How can a small protein grip a surface made largely of β-strands? Exposed strand edges need hydrogen-bond partners, while the nonpolar side chains around them need cover from water. That is the problem posed by this site on a DUF7424 family protein from Morganellaceae.

Target sequence: MKKFLVIALSTILLSGCKVDMSTSINTDDLLSNQHKLISGNLSIEVPSCNDFEDSRKDSKTLADLKSKIPAVFTKAEFKECYKQKFNSFASFEIPIGVGSFREDNQLVDAEVYIFSTNDMYIGALMDKGTVSRMDSLKKTMPANLDLELTLNIVKGKQCLRLY

Starting minibinder, 83 residues: DEVEKIRFRVTRDGNKINVERDIEYKDKDGKIIKERKEFEIELKESPNGQLFFPVPLGDSPPSEKELEEAEEIAKKVNEVYSR

Co-folded model of the target and the binder:
Amino acid sequence: MKKFLVIALSTILLSGCKVDMSTSINTDDLLSNQHKLISGNLSIEVPSCNDFEDSRKDSKTLADLKSKIPAVFTKAEFKECYKQKFNSFASFEIPIGVGSFREDNQLVDAEVYIFSTNDMYIGALMDKGTVSRMDSLKKTMPANLDLELTLNIVKGKQCLRLY
Amino acid sequence: DEVEKIRFRVTRDGNKINVERDIEYKDKDGKIIKERKEFEIELKESPNGQLFFPVPLGDSPPSEKELEEAEEIAKKVNEVYSR
């Protein structure tokens, strides 16, 4: 009874993985025809950073993420795992492509891209390879991955205008 | 009105994209205004994860015409990037 209850509870706890992809972009870079790579943060909430029995070791979830995240985002680099109040987060750095979209643009090599068009739209794109790898990962997990994009755009020398 | 800062928080569930937009801008008199708006965008296409929908920078939720235009832009971007 107890062992089966613990197993069932563990499965339930893994069912709601929340993933936040975030970056900060200056409007000069967002509106530029000269595309570039910027740093993005991929943050995943975990039950704990360290093993319960030996705090020198990564928790089971963290160790799992360190292997699985780079399998989806091939240029992701683990940065840290930290506790903030009652929540723990695994943080990875990923390169993000940024620039103004035009048909003749030379894209930088990035799995995730933030773009502007005609100063009227801002969007995000994940390449097909990364989407495919993410879909494959989802098939091995019993629950939905909840991906949130947090995009901070800060005024540089060029302005975005409301219309 | 000149935009000083924008924060988008975007989630996608199937065909539905939920957008939370925090914006700080200067009005015509130079006064700093801060606003939060939330809106939902529904795509015509099958969801995958390949593209978060381009969000118009307008002052209100996107119109049907703006959504159609954004879908056309998304298709064009996807064609170029997917190569």

None of these binders has been made or tested, and all structures and outcomes are computed. The binder meets the target mainly through its first strand, fourth strand and helix. Each trial makes replacements in the running best, initially the starting design, and is compared with it.

## Trial 1

What happens with Arg7Lys/Phe8Lys/Gln50Ile/Pro54Lys, spread over two strands and a loop?

Prediction: The effect is strongly negative, and the model finds no reliable bound arrangement. Previously, Phe8 rested against target Leu151 and Ile153, and Pro54 against target Phe115. Charged lysines plausibly suit those nonpolar surroundings poorly, though no single replacement can be blamed.

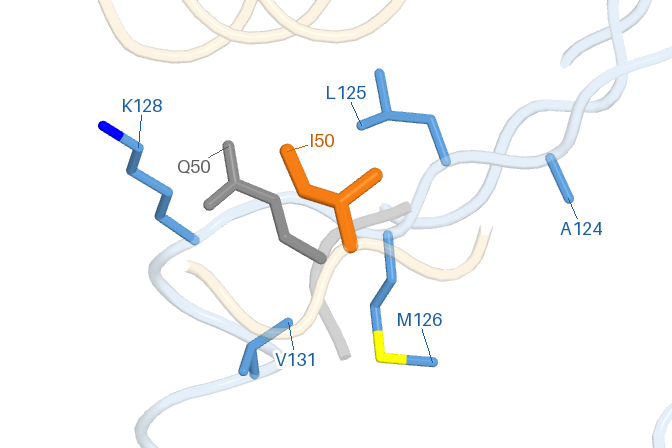
Gln50Ile near target Met126, Lys128 and Val131, with the old side chain gray, the new one orange and target residues blue. Dashes in these pictures mark polar contacts in a single prediction; the text goes by what most predictions agree on, which may be fewer bonds.

## Trial 2

How does Gln50Arg/Pro54Val/Gly58Thr/Ile73Leu compare?

Prediction: It performs about the same in silico and is not kept. Arg50 adds a backbone hydrogen bond to target Met126, Val54 trades target Phe115 for Tyr121, and Thr58 only grazes the target. Leu73 covers target Thr117 and Tyr121 just as isoleucine did.

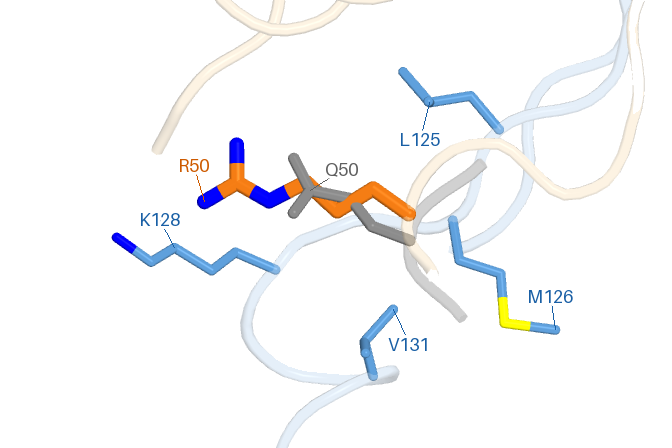
Gln50Arg near target Leu125, Met126 and Lys128.

## Trial 3

What does Pro56Ser do in the fourth strand?

Prediction: Expected affinity is essentially unchanged, so proline stays. The small, polar serine gives up proline's contact with target Tyr121, and binder Leu57 loses a backbone hydrogen bond. Binder Glu66 now leans on that tyrosine, perhaps compensating.

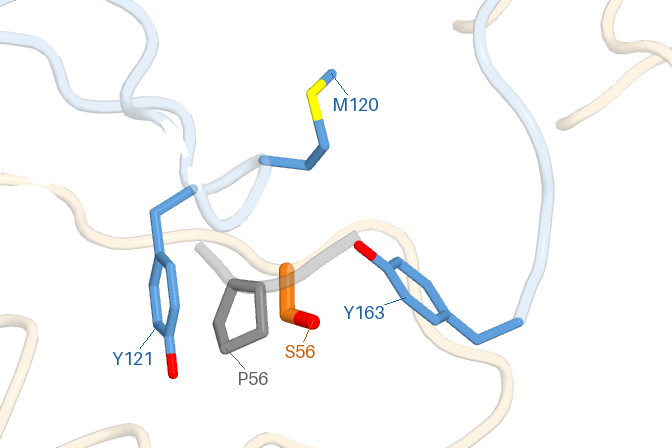
Pro56Ser near target Met120, Tyr121 and Tyr163.

## Trial 4

What follows from Phe52Leu/Pro54Ile/Gly58Thr/Ala70Leu, spanning the fourth strand, a loop and the helix?

Prediction: The set is expected to enhance affinity and becomes the running best. Leu52 keeps its backbone bond to target Ala124 while exchanging target Leu147 for Leu125 and Met126. Ile54 extends from target Phe115 to Tyr121 and Gly123, Thr58 reaches target Leu162, and Leu70 takes over alanine's place against target Tyr121.

Broader nonpolar coverage is a likely reason, and isoleucine also offers the backbone NH that proline lacks. The credit belongs to the group.

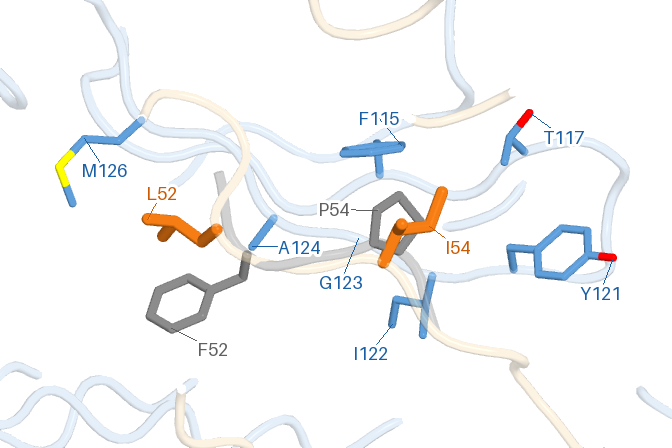
Phe52Leu and Pro54Ile near target Phe115, Tyr121, Gly123, Ala124 and Met126.

## Trial 5

What is the effect of Val3Thr, which swaps a methyl for a hydroxyl in the first strand?

Prediction: The design is less likely to bind, by the model. Valine nestled against target Leu160 and Leu162 and made a backbone bond to the former, whereas threonine scarcely reaches either. Neighboring binder Asp1 and Glu4 lose contacts too. Since the two side chains are similarly shaped, polarity is the probable cause.

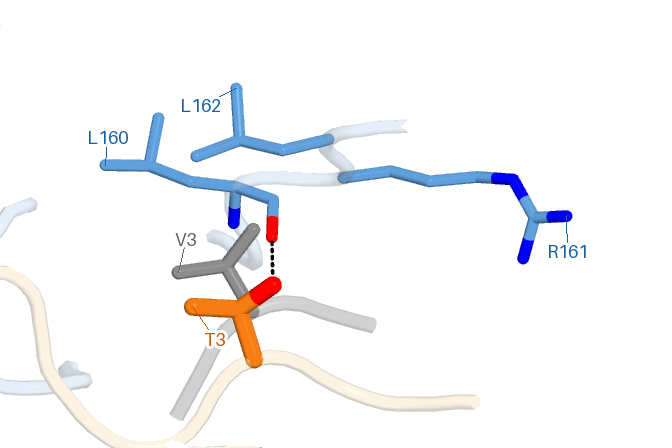
Val3Thr near target Leu160, Arg161 and Leu162.

## Trial 6

How does Val10Ile, one extra carbon farther along that strand, fare?

Prediction: It outperforms the running best in silico and is carried forward. Both residues make the same backbone bond to target Leu149, and the only addition is binder Phe53 touching target Ile122. Subtly improved packing is possible, but the contacts do not clearly explain the gain.

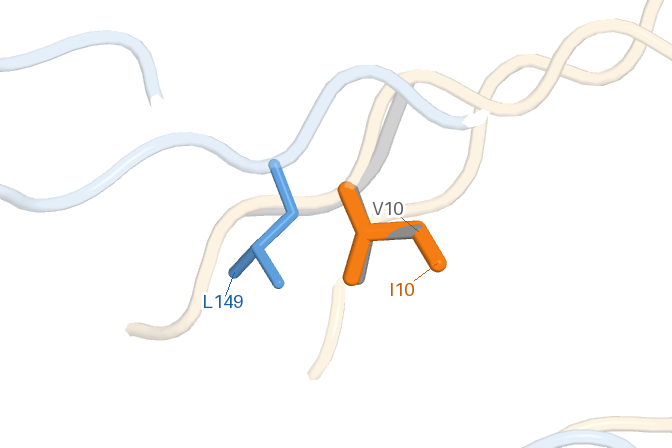
Val10Ile beside target Leu149.

## Trial 7

What about Thr11Lys at the next position?

Prediction: The replacement is computed to be unfavorable, and threonine stays. Lysine preserves the contact with target Glu148 and adds a salt bridge to target Asp146, so the contacts leave the loss unexplained. In general, an exposed ion pair may not repay the cost of shedding water and restraining a flexible chain.

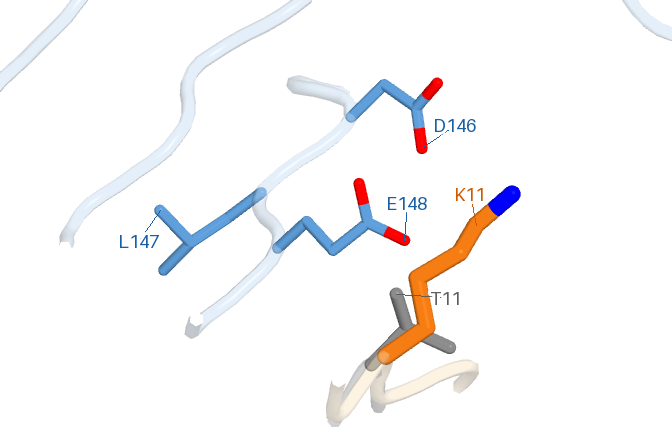
Thr11Lys near target Asp146, Leu147 and Glu148.

## Trial 8

What does reversing a first-strand charge with Arg7Asp do?

Prediction: It is expected to reduce affinity. Arginine only brushed target Thr150, Leu151 and Asn152, while aspartate hydrogen-bonds to Asn152. However, binder Ile6 loses its packing with target Ile153, and Ile54 with target Phe115. Aspartate is a poor strand former and may unsettle the interface.

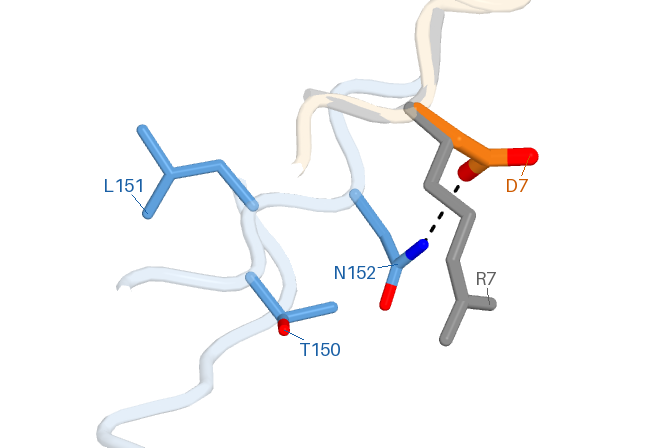
Arg7Asp near target Thr150, Leu151 and Asn152.

## Trial 9

How does the binder respond to Tyr25Trp/Leu52Val/Leu57Arg/Val80Ile?

Prediction: It underperforms by a wide margin in silico. Trp25 loses tyrosine's contact with target Leu162, and binder Asp1 and Val3 lose their backbone bonds. Arg57 gains hydrogen bonds to the backbone of target Asp119 and Arg161, but puts a charge where leucine lay against target Ile122 and Leu160. Val52 and Ile80 keep similar contacts, making positions 25 and 57 the likelier, though unproven, causes.

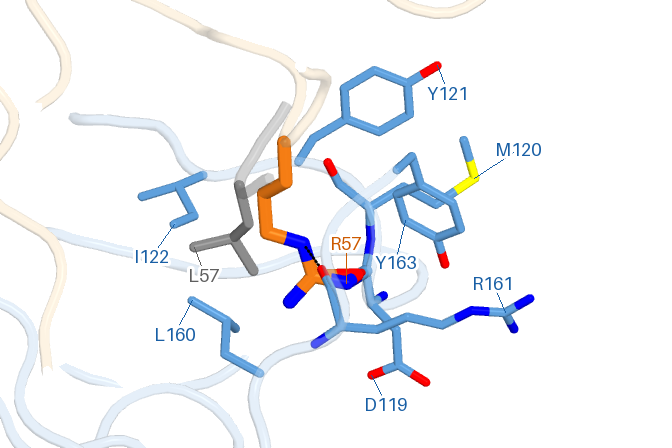
Leu57Arg near target Asp119, Met120, Ile122, Leu160 and Arg161.

## Trial 10

Does Lys37Arg in the third strand change anything?

Prediction: The computed effect is neutral, and lysine is retained. Both side chains are positive, and neither touches the target consistently. Binder Lys26 comes near the like-charged target Lys155, at no evident cost.

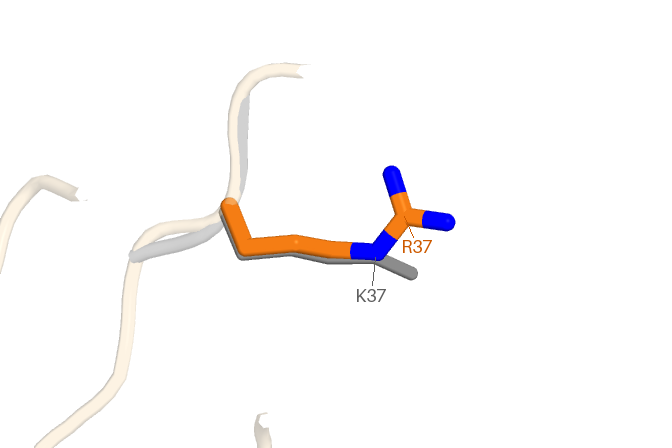
Lys37Arg, with no target residue close enough to be drawn.

## Trial 11

What comes of Ile6Leu/Val55Trp/Glu66Phe/Val77Met, four nonpolar replacements in the strands and helix?

Prediction: Binding becomes far less likely, by the model. All four positions keep their contacts, including the backbone bonds from position 6 to target Ile153 and from 55 to target Ile122. Elsewhere some packing is gained, but binder Leu57 and Leu70 leave target Tyr121, and Thr58 leaves target Leu162. The bulky new rings may displace their neighbors, although the contacts single out no culprit.

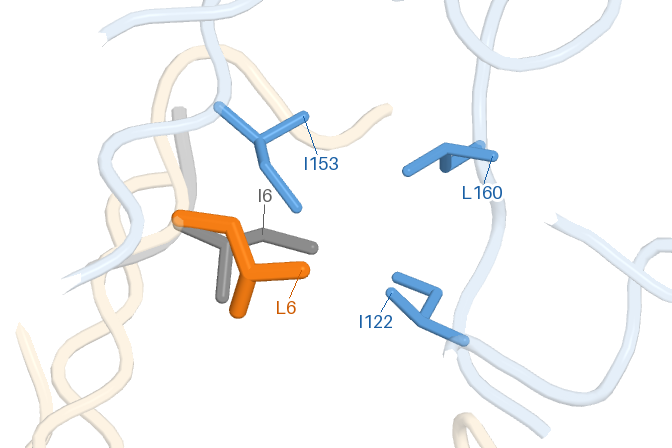
Ile6Leu near target Ile122, Ile153 and Leu160.

## Trial 12

What happens when Asp1Gly removes the first side chain?

Prediction: The design roughly ties with the running best in silico and is not adopted. Glycine loses the packing against target Leu162 but retains the backbone bond to it, suggesting that the main chain does the useful work here.

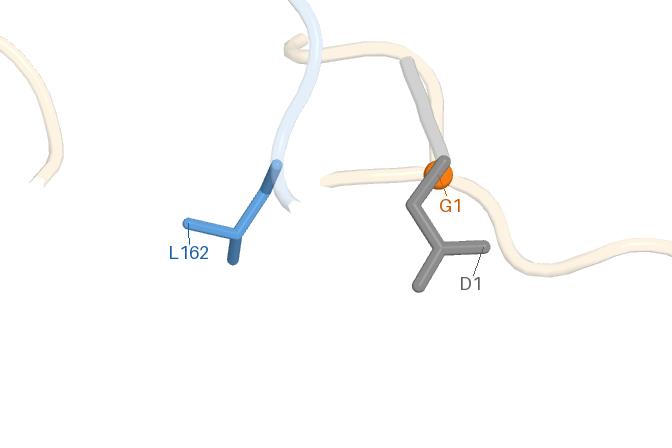
Asp1Gly beside target Leu162.

## Trial 13

How about Asn18Thr in the second strand?

Prediction: No appreciable change in affinity is expected, so asparagine remains. Threonine generally suits strands, but neither residue has a lasting contact with the target.

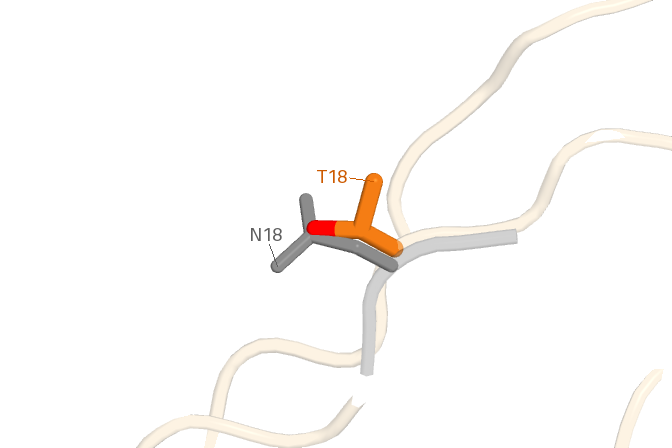
Asn18Thr, with no target residue near enough to show.

## Trial 14

Where does the combination Asp1Gly/Ile6Val/Ile33Lys/Gln50Asn lead?

Prediction: Its effect is negative, and it is set aside. Val6 and Asn50 retain their hydrogen bonds, but Val6 no longer packs against target Ile153, nor Asn50 against target Met126, Asp127 and Lys128. Asp1Gly was neutral alone and position 33 makes no stable target contact, so shortening the other two side chains plausibly explains the loss.

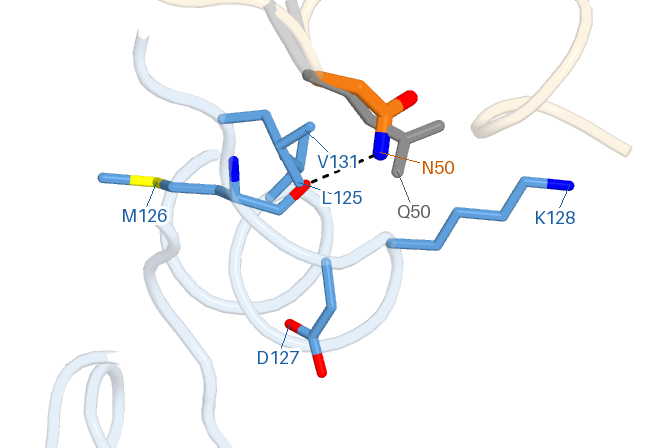
Gln50Asn near target Met126, Asp127 and Lys128.

## Trial 15

What does Leu57Met do in the loop after the fourth strand?

Prediction: Computed binding is about level, and leucine stays. Methionine keeps the contacts with target Met120, Tyr121, Ile122 and Leu160, and also reaches target Leu30 and Ser116. The site seems to accept either nonpolar chain, with methionine's flexibility perhaps offsetting its reach.

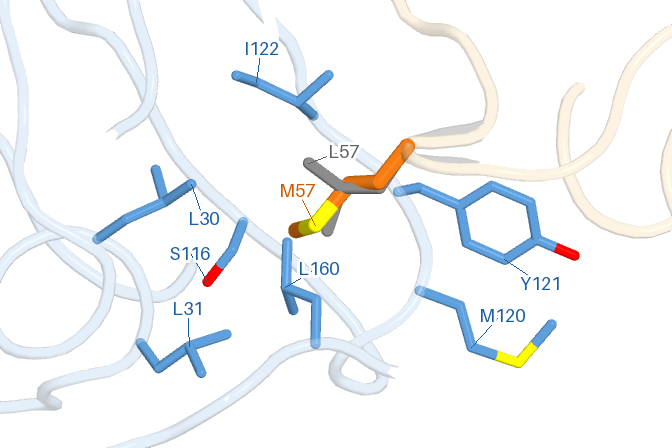
Leu57Met near target Leu30, Ser116, Met120, Ile122 and Leu160.

## Trial 16

What is the result of Gly49Pro in the loop before that strand?

Prediction: This replacement is computed to be unfavorable. Proline rests on target Val131, which glycine hardly reached. Contact with target Leu125 shifts from binder Leu51 to Leu52, and binder Val3 loses target Leu162. The rigid ring may deny the loop a shape that glycine allows.

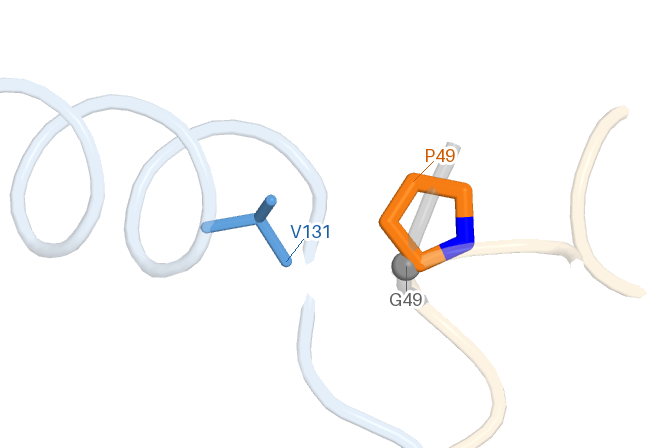
Gly49Pro beside target Val131.

## What the target asks of a binder

The best design overall comes from trial 6, carries Val10Ile/Phe52Leu/Pro54Ile/Gly58Thr/Ala70Leu, and far outperforms the starting design in silico.

Final sequence: DEVEKIRFRITRDGNKINVERDIEYKDKDGKIIKERKEFEIELKESPNGQLLFIVPLTDSPPSEKELEELEEIAKKVNEVYSR

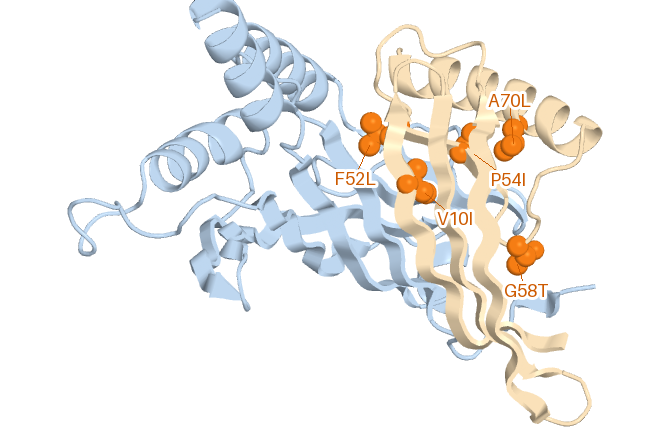
The whole final complex, with the target pale blue, the binder pale orange and side chains that differ from the start as orange spheres.

The predictions favor two stretches of backbone pairing. Binder positions 1, 3, 4, 6, 8 and 10 bond to target residues between Leu149 and Leu162, while positions 50, 52, 53, 55 and 57 bond along target Met120 to Met126.

Around these bonds, the model favors close-fitting nonpolar side chains: valine at 3, isoleucine at 6 and 10, phenylalanine at 8, and leucine or methionine at 57. Leu52, Ile54, Thr58 and Leu70 are supported as a set. Binder Tyr25 covers target Leu162, and the helix uses Leu70, Ile73, Val77, Val80 and Tyr81 to cover the face bearing target Phe101, Phe115 and Tyr121. Salt bridges to target Lys155, Glu148 and Glu103 accompany this packing, although their worth is not tested individually.

The predictions argue against threonine at 3, aspartate at 7, lysine at 11 and proline at 49. Less certainly, because the evidence comes from combined replacements, they discourage charges at 8, 54 and 57, larger rings at 25, 55 and 66, and shorter chains at 6 and 50. An added hydrogen bond or salt bridge is not by itself enough to raise predicted affinity, and the designs that fare best keep strand pairing and nonpolar packing intact together.